A phenylalanine on a helix, flanked by acidic and small nonpolar neighbours, is the most distinctive residue at this site on an HTH arsR-type domain-containing protein from Deinococcus. The binder is an antibody Fv. Every structure and binding outcome here is a computational estimate, and none has been measured.

Target: MGTTTEHQIEFIPSETFNLLKAITHEIRYEILSILAHREACVCDLEAFLGLNQSKVSYHLGILKDAGLVKSEQRGKNSYYQLVKSPLYHLGGNLLEELMTRRLDTPLIDQNESMC

Starting antibody: VH: QVQLVQSGAEVKKPGSSVKVSCKASGGSLSKAGVSWVRQAPGQGLEWMGWIFTVLDLINYAQKFQGRVIITADESSNTAYMELNSLKSEDTAVYYCAKGRGRQDGDDDDYFGNAMAIWGQGTMVTVSS VL: DIVLTQTPLSLPVSLGDQASISCRSSQSFSEDDDDDRLHWYLQKPGQSPKLLIYKVSNRASGVPDRFSGSGSGTDFTLKISRVEAEDLGVYFCSQRYGFYWVTFGAGTKLELK

Here is the predicted structure of the unmutated complex.
Amino acid sequence: MGTTTEHQIEFIPSETFNLLKAITHEIRYEILSILAHREACVCDLEAFLGLNQSKVSYHLGILKDAGLVKSEQRGKNSYYQLVKSPLYHLGGNLLEELMTRRLDTPLIDQNESMC
Amino acid sequence: QVQLVQSGAEVKKPGSSVKVSCKASGGSLSKAGVSWVRQAPGQGLEWMGWIFTVLDLINYAQKFQGRVIITADESSNTAYMELNSLKSEDTAVYYCAKGRGRQDGDDDDYFGNAMAIWGQGTMVTVSS
Amino acid sequence: DIVLTQTPLSLPVSLGDQASISCRSSQSFSEDDDDDRLHWYLQKPGQSPKLLIYKVSNRASGVPDRFSGSGSGTDFTLKISRVEAEDLGVYFCSQRYGFYWVTFGAGTKLELK
């Protein structure tokens, strides 16, 4: 029985990949779009998005854990602000990751380029 | 109890402009979106645009883009809708409407920005 | 470009009848988050519209429990279990989409036979 050893690519999410995953959601993208122009409290986001507090807070938590927003308590309200640095570097970091990621897998032809 | 009171009826000539005011009392205009909706005689409702002042968000229906200006003055608790280059087809009742915020009642969902509170309407007649 | 199609456009009834009004959206907005932003309004003769049902099935304050809303995806229904004289008027569905846009259905006139 002939066996071809193929390198199985284990996908281990990078920081860049996790950042993209946090951004690519309708609600979270809109929150980021709002926060790009001004800070906002949870209540203002609830009112605009038409979503209850627990749902807005859930998405803010995902964005916060990804380092895309930060919060500050002001009295009874938590205000959220965009953290710009990850977004500023996102395109460059993504491209660098893709360009420098080396394939340890055998090519389809094993020793020759195909097409 | 929040109420919206609009300015009085207007008669306008084609090509002119109209500016309708919408004053809130018993609650803040700034904590919820304010929409403008019109209704031509015997017709349905037509959304014109809205403003959400605390987030600096203004949006217009495509049909009215370039002719309508929606503003708000938070100090007077009043929203405005200005419609330019009037035509006879603009003859309608113009309504302002707003969503409910938390301070307007115990509403966990803010009515999903549904138009919970409506002004009495302002008749605008465009005729030569 | 979202179109809300209401059927029927006119619904003649007798008092005490059940009534059912349909609103169909040209696109679905409730994929992953289940928060359909579809609302129902009633406009009685000579009056401003009033919010009746918000977010598909939630009755606004003061709305009797004979009114119920249901649906998901693109198909939504308003039901009145026992029509009363004060329920007569024009019913509009409305949908908020893309967070910035609002559209209305053409309306359904609930009127006596």

That phenylalanine is F48. Antibody residues are marked heavy or light, and unmarked residues belong to the target. Numbering runs sequentially along each chain.

Problem: Heavy K31 forms a salt bridge with D44, while light Y97 makes no lasting contact. What does heavy K31H + light Y97F do?

Solution: The pair is predicted to be advantageous, and this candidate becomes the current lead. Heavy H31 both hydrogen-bonds to D44 and rests against it. That fit may explain the gain, though neither swap is tested alone.

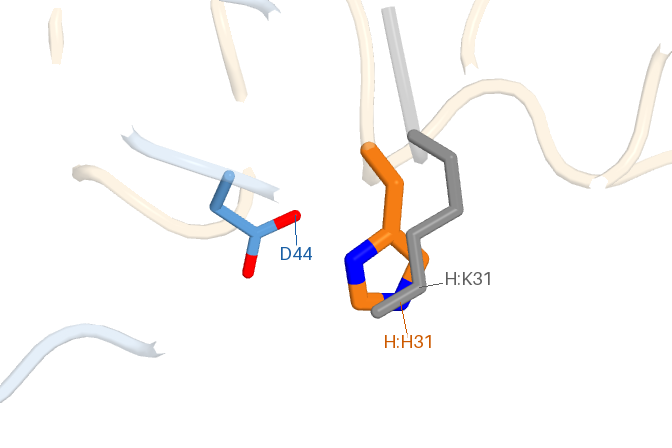
Heavy K31H beside D44, with the old side chain gray, the new one orange and the target blue. These views use one predicted model apiece and draw its polar contacts as dashes; some don't hold up in repeat predictions, and the text doesn't count them.

Problem: Heavy V54 contacts R38 and D44, heavy L57 touches I34 and F48, and heavy N113 and light K55 both meet G50. How does heavy V54W + heavy L57Y + heavy N113D + light K55S fare?

Solution: It is predicted to be damaging, so the current lead stays. The tryptophan reaches more of the target, but heavy W50 leaves F48 and the G50 contacts fade. Added bulk may displace useful packing.

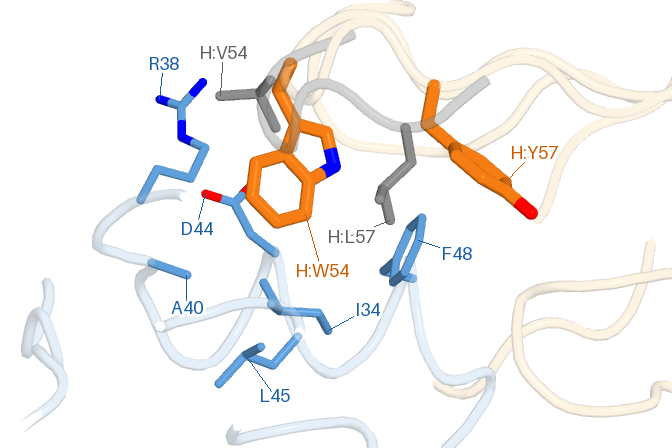
Heavy V54W + heavy L57Y near I34, R38, D44 and F48.

Problem: Heavy G112 shares a backbone hydrogen bond with A47, and heavy N113 lies against G50. What follows from heavy G112R + heavy N113P?

Solution: Damage is predicted. The arginine only grazes A47 and G50, and the proline loses touch. A bulky residue next to a rigid one probably distorts this loop.

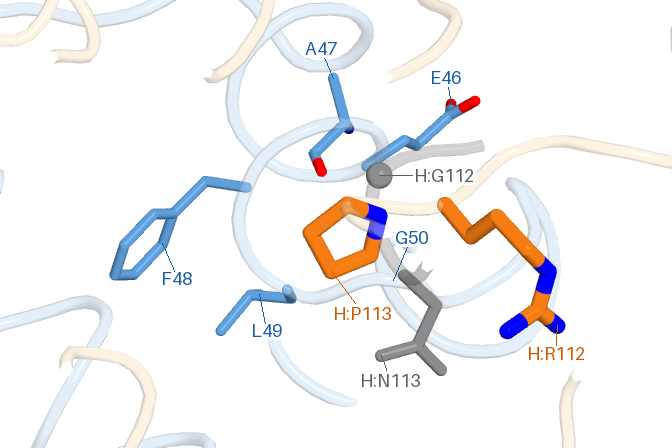
Heavy G112R + heavy N113P alongside E46 through G50.

Problem: Heavy H31 bonds to D44, heavy F111 touches E46, light R37 brushes L49, and light Y100 hydrogen-bonds to E30 while covering F48. What about heavy H31K + heavy F111S + light R37D + light Y100R?

Solution: This candidate is predicted to be damaging. Light R100 gains a salt bridge with E30, but the swapped positions give up D44, E46 and F48. One charge pair apparently cannot repay those losses.

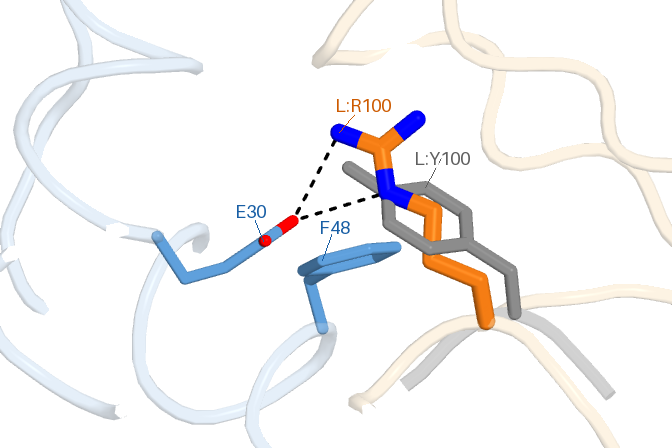
Light Y100R with E30 and F48.

Problem: Light D32 skims H25, and light Y100 spans E30 and F48. Does light D32K + light Y100N help or hurt?

Solution: The predicted effect is damaging. Neither new residue holds a contact, and asparagine is probably too short to stand in for the tyrosine.

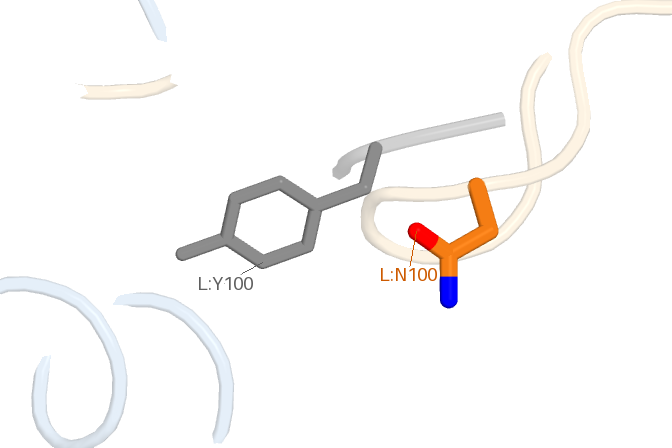
Light Y100N, with the old binder laid onto the new pose.

Problem: Heavy G112 and light D33 hydrogen-bond through their backbones to A47 and the target's K55, respectively. What happens with heavy G112D + light D33T?

Solution: The swaps are predicted to be tolerated, with no real change, and are not kept. Both bonds go, but light T33 settles against E26, and light E31 no longer crowds that like charge. Gains and losses may cancel.

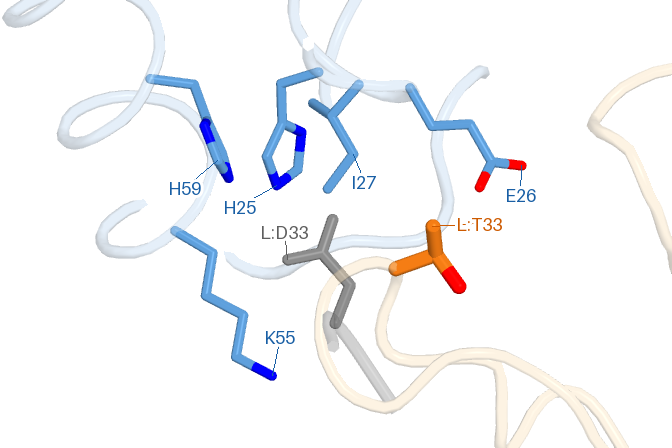
Light D33T near the target's H25, E26 and K55.

Problem: Heavy F52 and heavy L55 touch D44 and F48, heavy V54 meets R38 and D44, and light F99 covers E26, I27, E30, F48 and L49. Where does heavy F52L + heavy V54L + heavy L55H + light F99V take us?

Solution: It is predicted to be severely damaging. No reliable binding arrangement emerges, so contacts cannot explain the result. Removing two aromatic rings around F48 is a plausible cause.

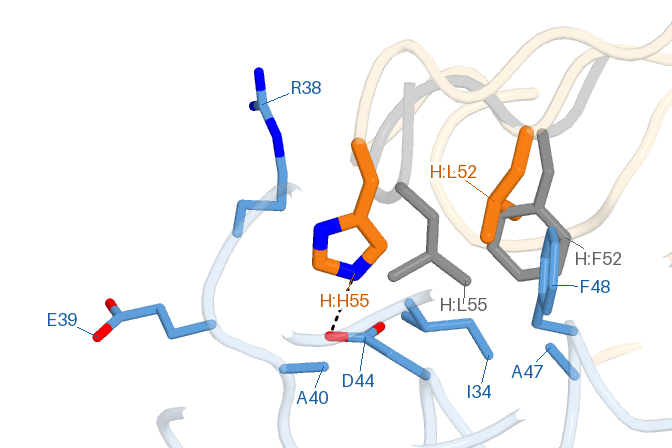
Heavy L55H + heavy F52L near R38, D44, A47 and F48.

Problem: Heavy F52 lies over D44, A47 and F48, while light R96 hydrogen-bonds to the F48 backbone. What would you expect of heavy F52D + light R96H?

Solution: Severe damage is predicted, and the antibody cannot be placed with confidence. Aspartate would put negative charge beside D44 in place of a ring, though the shorter side chain at light 96 may contribute.

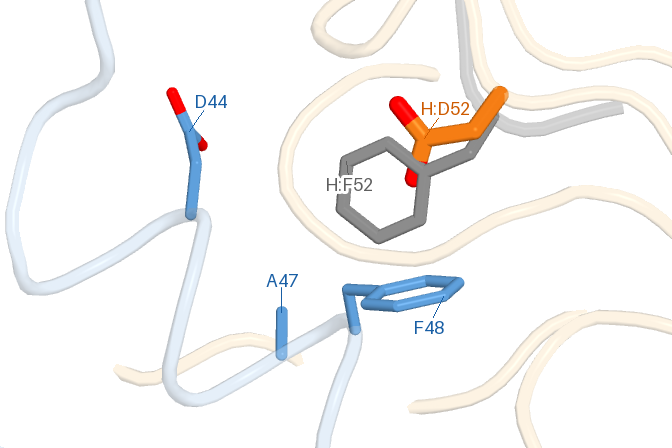
Heavy F52D laid onto the earlier pose, beside D44, A47 and F48.

Problem: Heavy F52 covers that same patch, and light K55 bonds to the G50 backbone. How about heavy F52V + light K55M?

Solution: This too is predicted to be strongly damaging. Valine keeps A47 and F48 but misses D44, the G50 bond disappears, and light F99 slips off F48. Being nonpolar may not suffice at heavy 52.

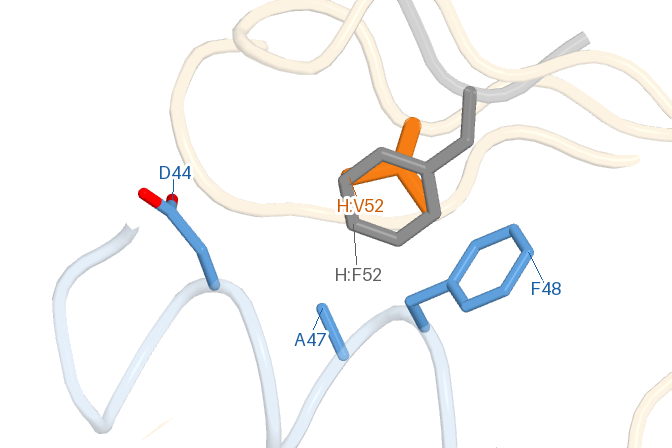
Heavy F52V against D44, A47 and F48.

Problem: Heavy L57 touches I34 and F48, and light R96 bonds to the F48 backbone. What does heavy L57I + light R96K bring?

Solution: It is predicted to be tolerated, leaving the current lead in place. Isoleucine still meets F48 and lysine keeps the backbone bond, likely because each preserves the original chemistry.

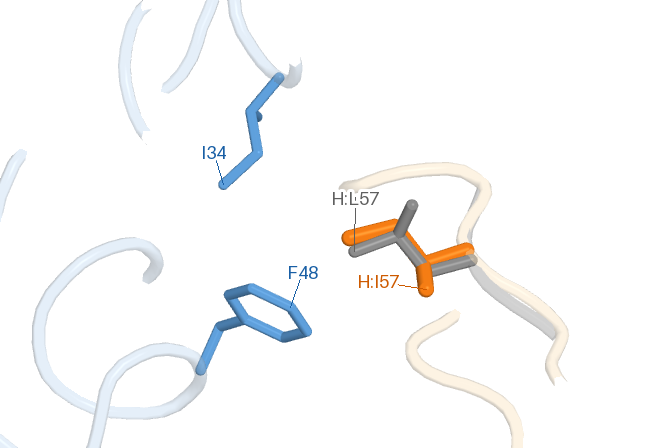
Heavy L57I with I34 and F48.

Problem: Light D33 bonds to the target's K55, and light R96 to F48. How does light D33P + light R96G compare?

Solution: The prediction is for a highly damaging change. Neither replacement keeps a contact. Proline lacks a backbone hydrogen to donate, and glycine removes a long, positive side chain that may support nearby loops.

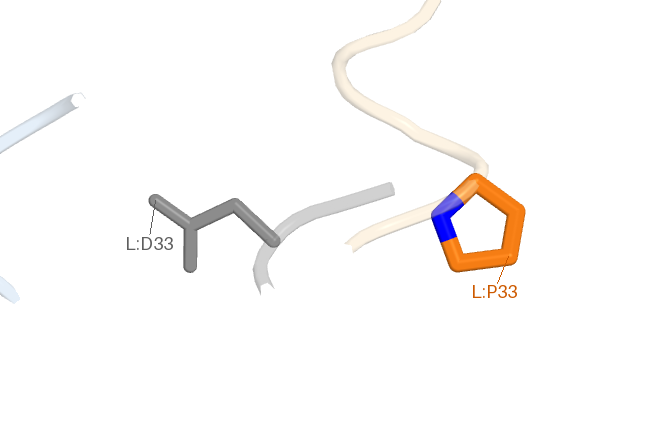
Light D33P, with the old binder superimposed on the new pose.

Problem: Heavy H31 holds D44, while the light D33 backbone holds the target's K55. What comes of heavy H31K + light D33P?

Solution: The pair is predicted to be damaging. The antibody shifts, both bonds vanish, and the lysine merely grazes A47. The milder penalty hints that losing light R96 matters in the previous candidate.

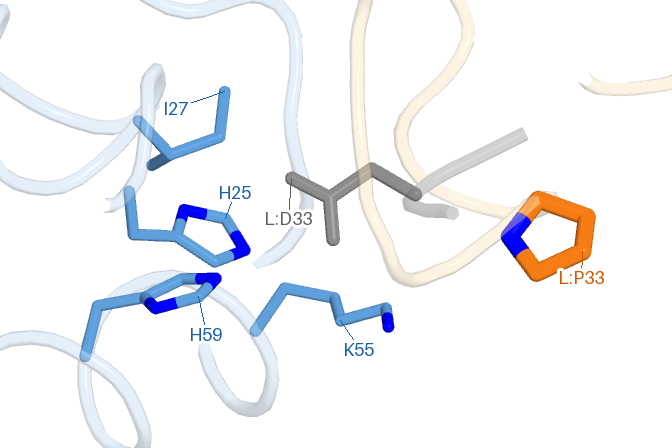
Light D33P near the target's H25, I27, K55 and H59.

Problem: Heavy F52 rests on D44, A47 and F48, and light E31 sits near the similarly charged E26. What is the effect of heavy F52Y + light E31P?

Solution: Predicted to be advantageous, this candidate becomes the current lead. Tyrosine keeps the packing and adds hydrogen bonds to D44, while proline nestles against E26 and I27. Heavy N113 takes over from light R96 in bonding the F48 backbone. Relief of repulsion, the new bonds, or both could be responsible.

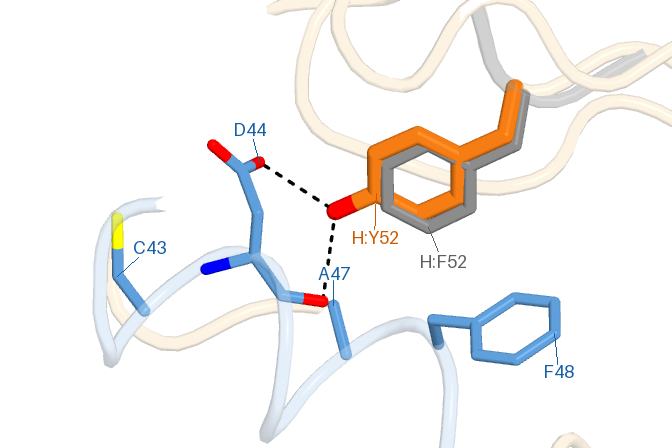
Heavy F52Y with C43, D44, A47 and F48.

Problem: Heavy Y52 bonds to D44, heavy V54 leans on it, heavy T53 has no stable contact, and heavy G101 skims A47. What should heavy Y52F + heavy T53H + heavy V54S + heavy G101A do?

Solution: The set is predicted to be advantageous and is carried forward as the current lead. Heavy F52 retains the ring packing, while heavy S54 hydrogen-bonds to D44 and, through its backbone, to R38. The other two swaps add no contacts. Serine may supply the hydroxyl that D44 loses, but its share is not isolated.

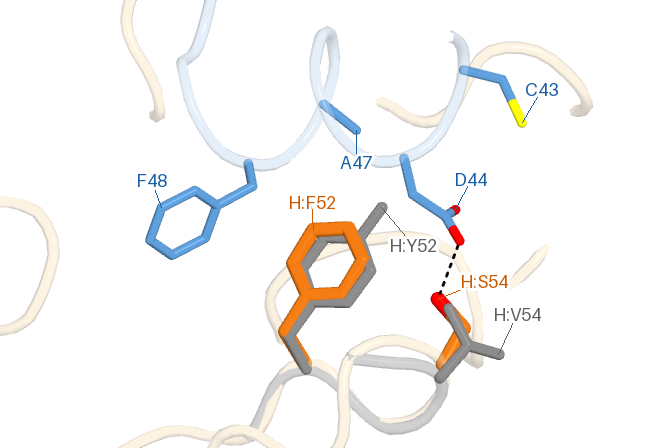
Heavy Y52F + heavy V54S beside C43, D44, A47 and F48.

Problem: Heavy H31 and heavy S54 bond to D44, heavy A114 has no regular partner, and light R37 bonds to the L49 backbone. How does heavy H31K + heavy S54V + heavy A114V + light R37E turn out?

Solution: It is predicted to be sharply damaging. Lysine forms a salt bridge with D44, but the serine's bond there and the L49 bond are lost. Glutamate probably also suits this largely acidic surface poorly.

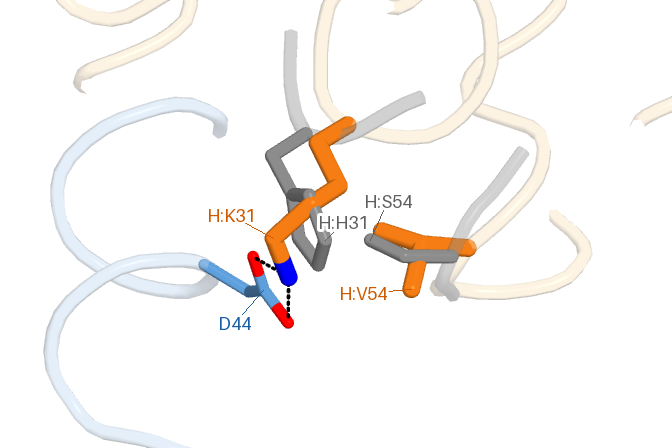
Heavy S54V + heavy H31K around D44.

The best design overall is the current lead, carrying heavy K31H + heavy T53H + heavy V54S + heavy G101A + light E31P + light Y97F. Its interface is confidently modelled, and it is predicted to bind far better than the start.

Final antibody: VH: QVQLVQSGAEVKKPGSSVKVSCKASGGSLSHAGVSWVRQAPGQGLEWMGWIFHSLDLINYAQKFQGRVIITADESSNTAYMELNSLKSEDTAVYYCAKGRARQDGDDDDYFGNAMAIWGQGTMVTVSS VL: DIVLTQTPLSLPVSLGDQASISCRSSQSFSPDDDDDRLHWYLQKPGQSPKLLIYKVSNRASGVPDRFSGSGSGTDFTLKISRVEAEDLGVYFCSQRFGFYWVTFGAGTKLELK

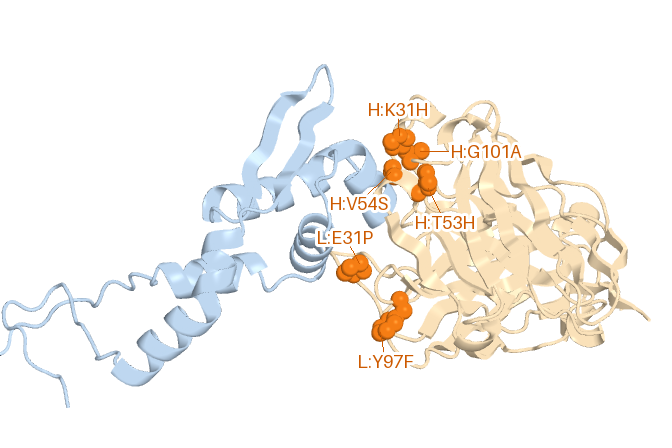
The final complex, with the target pale blue, the binder pale orange and side chains that differ from the start as orange spheres.

What, then, does this target want? The predictions favor enclosing F48 with aromatic rings at heavy 50 and 52 and light 99 and 100, backed by aliphatic side chains at heavy 55 and 57. They favor compact hydrogen-bonding partners for D44, here heavy H31 and heavy S54, and an uncharged residue at light 31 beside E26. Salt bridges from heavy D56 to R38 and heavy R102 to E46 complete the modelled rim, along with packing from heavy Y110 and bonds from heavy N113 and light R37 to the target's backbone.

Although the swaps always come in groups, the predictions argue against losing the ring at heavy 52 or light 100, shortening the basic side chain at light 96 beyond lysine, making light 37 acidic, or placing proline at light 33 or heavy 113.